Student: The target is a nuclear transport factor 2 family protein from Mangrovimonas.

Target sequence: MSSKEFVKNYYKTDFIYILAHFNDFFHPDCLLHWNSSKGFHSLDHQGIFDFIKRLNAAFPELRTEISHVLQEDNYVTTRYTVYVTTVENDDEETALAHYISIWELKDGKLFKGFEISQLADDDALAANSFSQIKV

Starting binder: MSERERRRVRELRELLEEKERKLEELREEVEELKDEELYRRFKRAASRLRKKLFEYGILSSVRGSEIRELKEEIDEALREFEEILREYERRRRR

Structure prediction before any mutation:
């Protein structure tokens, strides 16, 4: 499986499966550098596991919509939007955040991530936002 | 972590807990509503608030201005919901 296909498969895999098989996806020495709208986060192996666990617990449904997956050497860049439902509105998906992530793979696993995200809202969706731009 | 940062984290956690309790109270009241338009408006606004609570809850470092901004956004949304509920109650009395 190419690095590109591995990363695409990771984003298509539901969180329950990822959490149960976490070491099949993430290198034990992995580190994610994440610049969000609300600040910078540095998450190691346990930190990434805990974050995914919190996402899975917080939203009834979560889906990643990928527009681009690009590979150079062992680096994979993805452009995507994360959509969620909430307990308060479980029949309507809305965007949580828009992302560009770069993952360096090592030993066939996610090793170093460099990620930026922007929080989404309803006004941005109506204004031809990141996820609505035709690519 | 400095004591200033630790105090801010505690302040954020307390704010999030308070607003989550209020959100649950409003949710219970909305479940008793039979006005589909008001219910739809509440669901969408509550969903936006839920996402903000999650986003702020994952912050490991927070500035006082961010806490104040979040509080203001939550309080405004709550006031809007309370006005919706008051209007509904007035209409039911007629």
């Amino acid at each position: 499986m190419s690095s590109k296909e591995f990363v695409k498969n990771y984003y298509k895999t539901d969180f329950i499966y990822i959490l149960a098989h976490f070491n099949d996806f993430f290198h034990p020495d992995c580190l994610l550098h994440w610049n969000s709208s609300k600040g910078f986060h540095s998450l190691d192996h346990q930190g990434i596991f805990d974050f995914i666990k919190r996402l899975n617990a917080a939203f009834p449904e979560l889906r990643t919509e990928i527009s681009h997956v690009l590979q150079e050497d062992n680096y994979v860049t993805t452009r995507y939007t994360v959509y969620v439902t909430t307990v308060e509105n479980d029949d309507e998906e809305t965007a949580l955040a828009h992302y560009i992530s770069i993952w360096e793979l090592k030993d066939g696993k996610l090793f170093k991530g460099f990620e930026i995200s922007q929080l989404a809202d309803d006004d941005a969706l109506a204004a031809n936002s990141f996820s609505q731009i035709k690519v | 972590m400095s004591e200033r940062e630790r105090r801010r984290v505690r302040e954020l956690r307390e704010l999030l807990e308070e607003k989550e309790r209020k959100l649950e109270e409003l949710r219970e009241e909305v479940e008793e509503l039979k006005d589909e338009e008001l219910y739809r408006r509440f669901k969408r606004a509550a969903s936006r608030l839920r996402k903000k609570l999650f986003e702020y809850g994952i912050l490991s470092s927070v500035r006082g201005s961010e806490i104040r901004e979040l509080k203001e956004e939550i309080d405004e949304a709550l006031r809007e919901f309370e006005e919706i509920l008051r209007e509904y109650e007035r209409r039911r009395r007629r």

Tutor: All structures and binding effects discussed here are computed, not measured.

Student: The first step is R48K+E55V. What happens?

Tutor: The pair is predicted to be helpful and becomes the template, our best design so far. In the binder's second helix, Val55 keeps the old glutamate's contact with target Leu119 and adds Lys38, while Lys48, like the arginine, only grazes the target. An uncharged side chain may suit Leu119 better, but neither swap is tested alone.

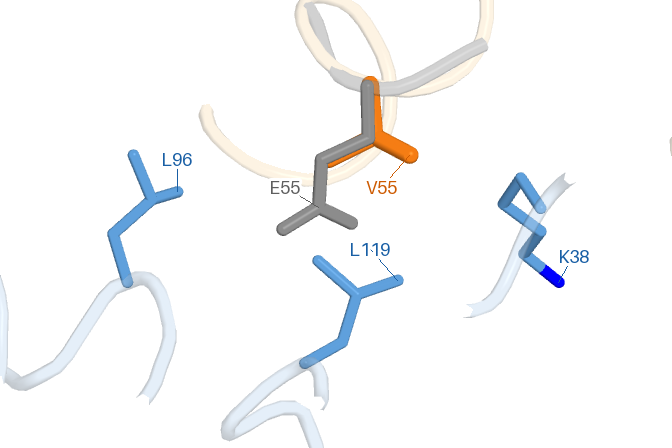
E55V beside target Lys38, Leu96 and Leu119, with the old side chain gray, the new one orange and the target's residues blue. Each close-up shows one of several predicted models, with close polar atoms joined by dashes; only those that persist from model to model count as bonds in the text.

Student: What about V55I?

Tutor: The predicted effect is negative, so valine stays. Ile55 still meets target Leu119 but loses Lys38, and the backbone of binder Gly57 loses its hydrogen bond to target Arg54. The extra carbon may fit less well here.

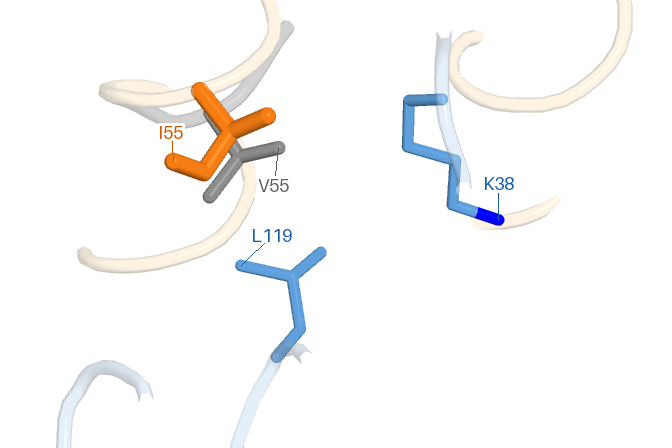
V55I with target Lys38 and Leu119.

Student: And R27H+S60P?

Tutor: The calculation favors them, and both join the template. Ser60, in the loop after the second helix, had no lasting contact, whereas Pro60 lies against target Lys38, Gly39, Phe40 and His41. His27, in the first helix, only brushes target Glu88. Proline's rigid ring is the likelier contributor, though that is an inference.

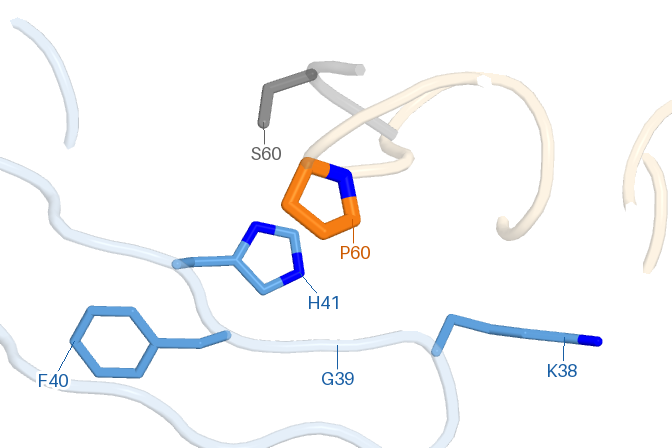
S60P with target Lys38, Gly39, Phe40 and His41.

Student: How does R50K fare?

Tutor: It is a poorer predicted binder and is dropped. Lys50, in the second helix, keeps arginine's contact with target Thr86 and its salt bridge to Glu88, so the local contacts don't explain this. Elsewhere, binder Leu23 loses target Glu88, and binder Glu69 loses its salt bridge to target Lys38.

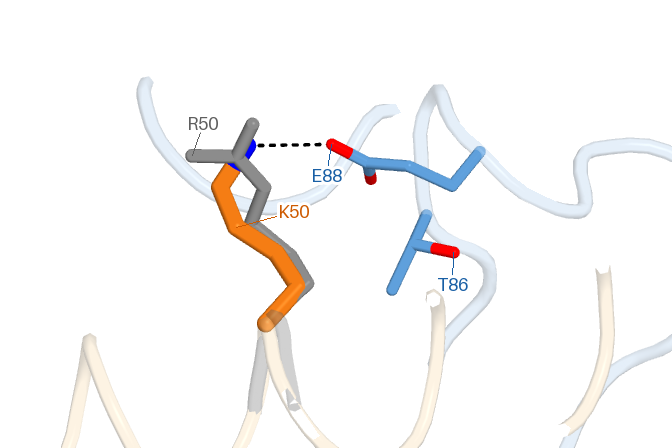
R50K with target Thr86 and Glu88.

Student: What do F54Y+P60L do?

Tutor: They are predicted to be very harmful, and the template stands. Tyr54, in the second helix, meets the same target residues as phenylalanine: Arg54, Leu55, Ala58 and Phe59. Leu60, however, loses all of proline's contacts. That loss could be responsible, as could a hydroxyl in a largely nonpolar patch.

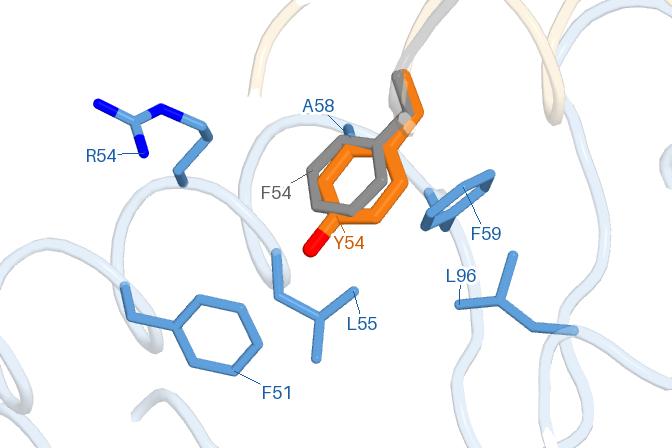
F54Y with target Phe51, Arg54, Leu55, Ala58 and Phe59.

Student: Next comes A46P+R50W.

Tutor: The calculation strongly disfavors this pair, and neither is kept. Ala46 and Arg50 both met target Glu88; now the binder cannot be placed reliably at all. Proline may disrupt the second helix, and tryptophan cannot form arginine's salt bridge.

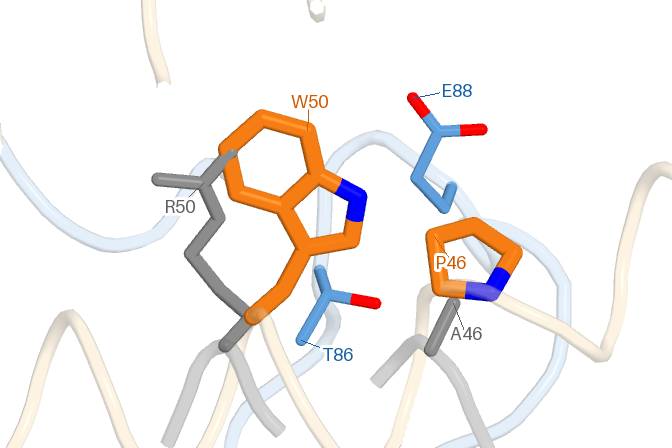
R50W and A46P with target Thr86 and Glu88.

Student: And A46M?

Tutor: It is predicted to be harmful, so alanine remains. Methionine reaches only target Glu88, as alanine did, while binder Ile58 loses target Arg54. The longer side chain finds no new partner, but the cause of the decline is unclear.

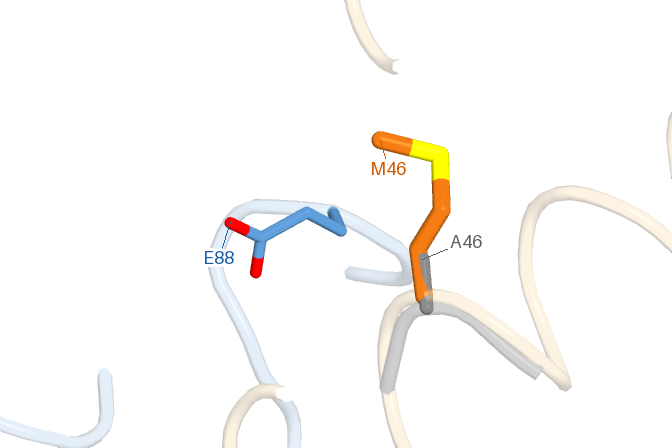
A46M with target Glu88.

Student: What comes of I58W+L59Q?

Tutor: Their predicted effect is negative, and both are discarded. At the end of the second helix, Trp58 keeps isoleucine's contacts with target Phe51 and Arg54 and adds Leu43. But Gln59 only skims target Lys38, where leucine rested, and binder Pro60 loses target Gly39 and Phe40. Added bulk or added polarity may unsettle the loop.

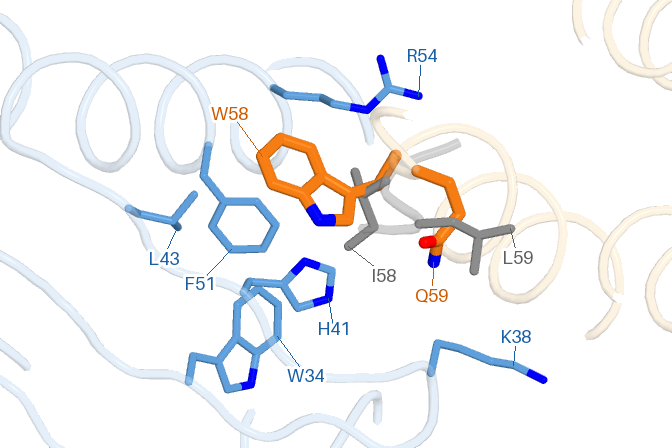
I58W and L59Q with target Lys38, His41, Leu43, Phe51 and Arg54.

Student: How about L16I?

Tutor: This is a better predicted binder and becomes the template. Position 16, in the first helix, has no lasting target contact with either side chain. Binder Phe54 and Ile58 even lose target Arg54, and binder Leu23 loses target Glu88, so the contacts don't account for the gain.

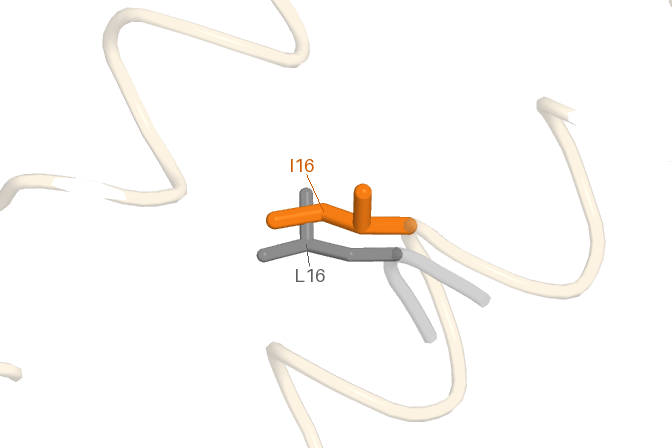
L16I, with no target residue near enough to draw.

Student: Then M1P+K22R?

Tutor: The calculation disfavors them, leaving the template unchanged. One sits at the start of the chain and the other in the first helix. Neither engages the target before or after, so the interface offers no explanation.

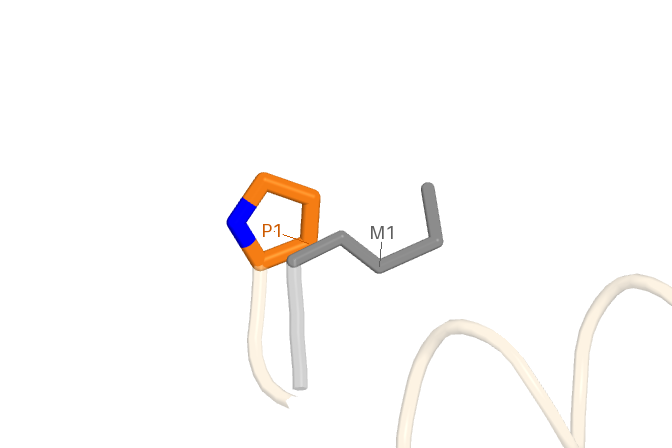
M1P, with no target residue near enough to draw.

Student: What is the result of E29Q+S47T?

Tutor: The pair is predicted to be harmless, but brings no clear gain and is not adopted. Position 29, in the first helix, stays off the target. In the second, Thr47 preserves serine's hydrogen bond to target Thr86 and also touches Thr94, while binder Arg44 loses its salt bridge to target Glu92. Either small hydroxyl side chain seems acceptable at 47.

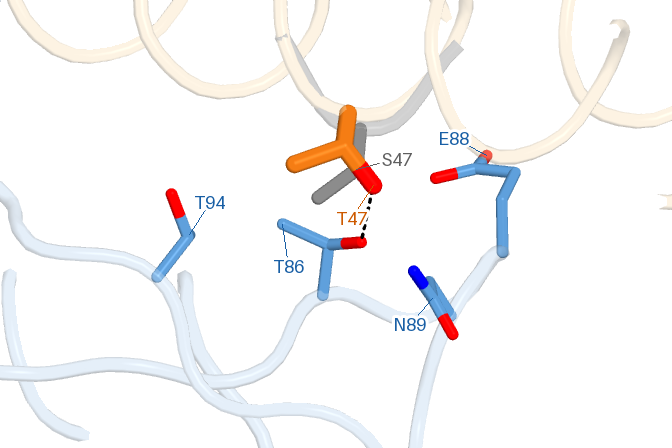
S47T with target Thr86, Glu88, Asn89 and Thr94.

Student: And K43H?

Tutor: The predicted effect is negative, so lysine stays. From the second helix, Lys43 touched target Asn89 and formed a salt bridge with Asp91. Histidine gives up both, instead touching Glu88 and hydrogen bonding to its backbone. Being shorter and mostly neutral, it probably suits this acidic loop less well.

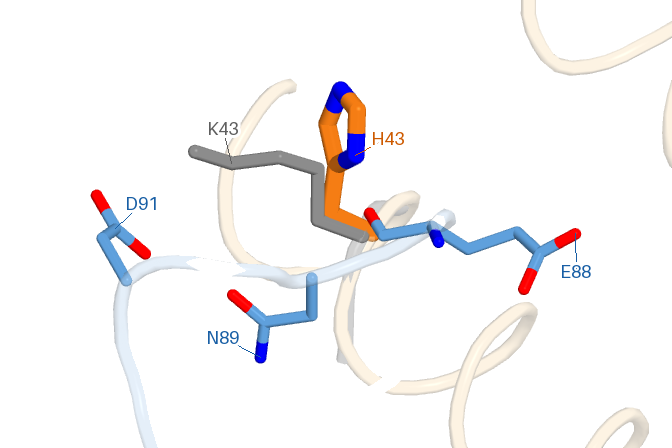
K43H with target Glu88, Asn89 and Asp91.

Student: What does F54V do?

Tutor: It gives a much poorer predicted binder and is rejected. Valine retains target Ala58 and Phe59 but loses Leu55, and binder Pro60 slips off target Lys38, Gly39 and Phe40. This lone swap suggests that the phenyl ring fills the nonpolar patch and helps position the nearby binder loop.

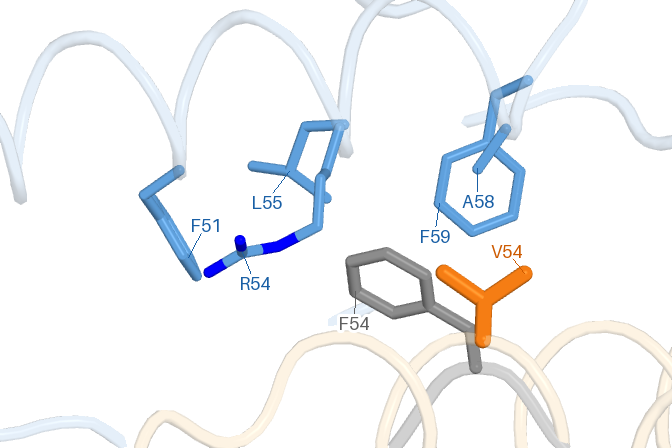
F54V with target Phe51, Arg54, Leu55, Ala58 and Phe59.

Student: How do K48Y+R50S turn out?

Tutor: They are strongly disfavored by the calculation, so the template holds. Lys48 by now has a salt bridge to target Asp123, whereas tyrosine only brushes Asp121 and Asp122. Ser50 hydrogen bonds to target Glu88 but loses arginine's salt bridge and its contact with Thr86. Removing positive charge opposite acidic residues plausibly hurts, though each swap's share is unknown.

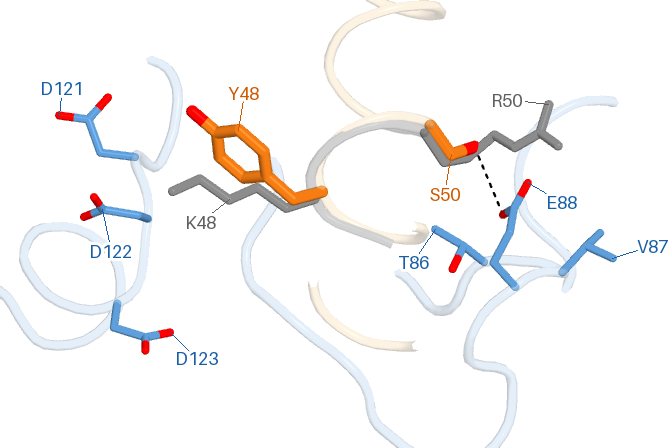
R50S and K48Y with target Thr86, Glu88, Asp121, Asp122 and Asp123.

Student: What about K43R+V55A?

Tutor: This pair is predicted to be harmful and is set aside. Arg43 keeps the salt bridge to target Asp91, adding a hydrogen bond to Asn89 and contact with Glu88. Ala55 keeps target Leu119 but loses Lys38, as do binder Pro60 and Glu69. Alanine may be too small, though arginine cannot be cleared.

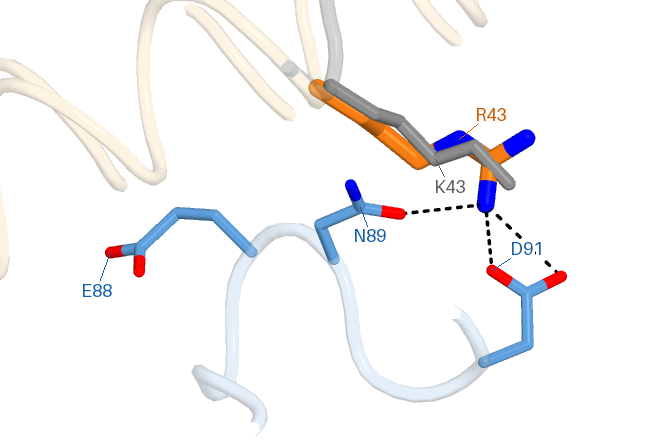
K43R with target Glu88, Asn89 and Asp91.

Student: And I58V+L59V?

Tutor: The predicted effect is strongly negative, and neither carries forward. Val58 still touches target Phe51 and gains Arg54, but Val59 hardly reaches target Lys38, and binder Pro60 loses it. As with glutamine, replacing Leu59 coincides with weaker loop contacts, although position 58 changes both times.

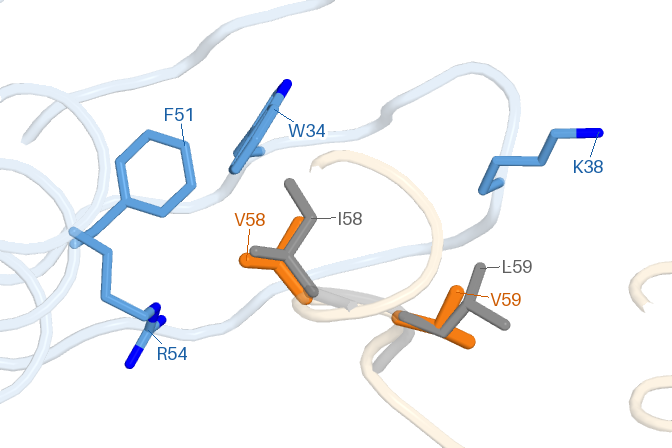
I58V and L59V with target Trp34, Lys38, Phe51 and Arg54.

Student: What happens with K51D+L59W?

Tutor: They make a far poorer predicted binder, so the template stays. No dependable bound arrangement emerges. Lys51, in the second helix, lay along target Val84 and Leu96 and hydrogen bonded to Thr94 and the Ala95 backbone. Aspartate is short and cannot donate those bonds, while tryptophan may crowd Leu59's place by target Lys38. Either could be responsible.

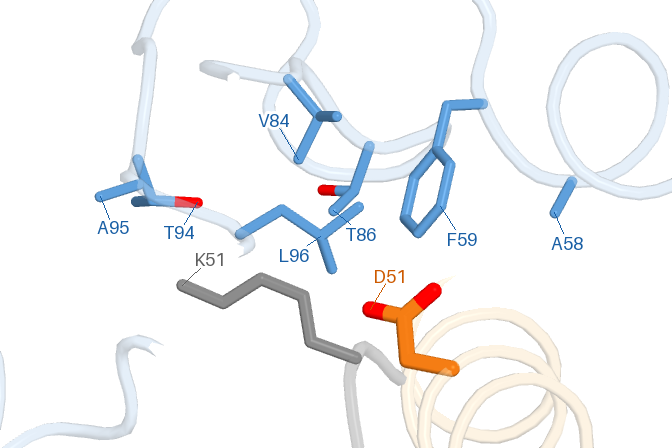
K51D with target Val84, Thr94, Ala95 and Leu96.

Student: Which design is best overall?

Tutor: The one carrying L16I+R27H+R48K+E55V+S60P. It is a far better predicted binder than the start, and its interface is modelled with confidence.

Final binder: MSERERRRVRELRELIEEKERKLEELHEEVEELKDEELYRRFKRAASKLRKKLFVYGILPSVRGSEIRELKEEIDEALREFEEILREYERRRRR

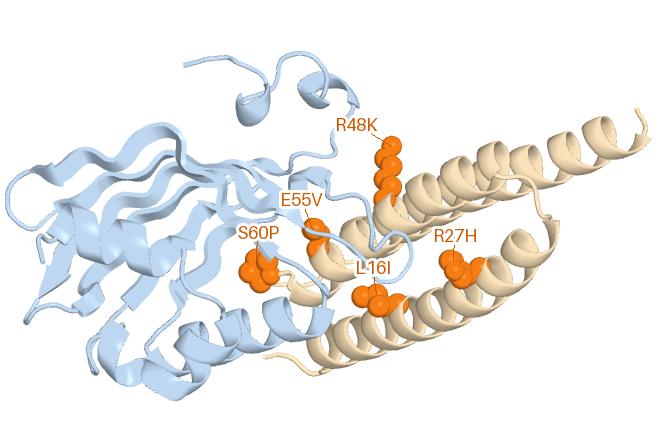
The final complex, with the target pale blue, the binder pale orange and side chains that differ from the start as orange spheres.

Student: So what does this target want from a binder?

Tutor: The predictions favor an interface carried by the second helix and the following loop. Positive binder side chains face acidic target residues: Lys43 pairs with Asp91, Arg44 with Glu92, Lys48 with Asp123, and Arg50, preferred over lysine, with Glu88. Binder Ala46 stays small, position 47 offers a hydroxyl to target Thr86, and binder Lys51 reaches target Thr94 and Ala95.

Further along, they favor nonpolar side chains of particular sizes. Binder Phe54 meets target Leu55, Ala58 and Phe59, binder Val55 spans target Lys38 and Leu119, and binder Ile58 touches target Phe51. Binder Tyr56, Leu59, Pro60 and Glu69 surround target Lys38, with the proline extending to His41.

They disfavor shrinking binder Phe54, enlarging Ala46 or Val55, and placing histidine at 43. On the less certain evidence of paired swaps, they also argue against proline within the second helix, losing the positive charge at 48, 50 or 51, and replacing Ile58, Leu59 or Pro60.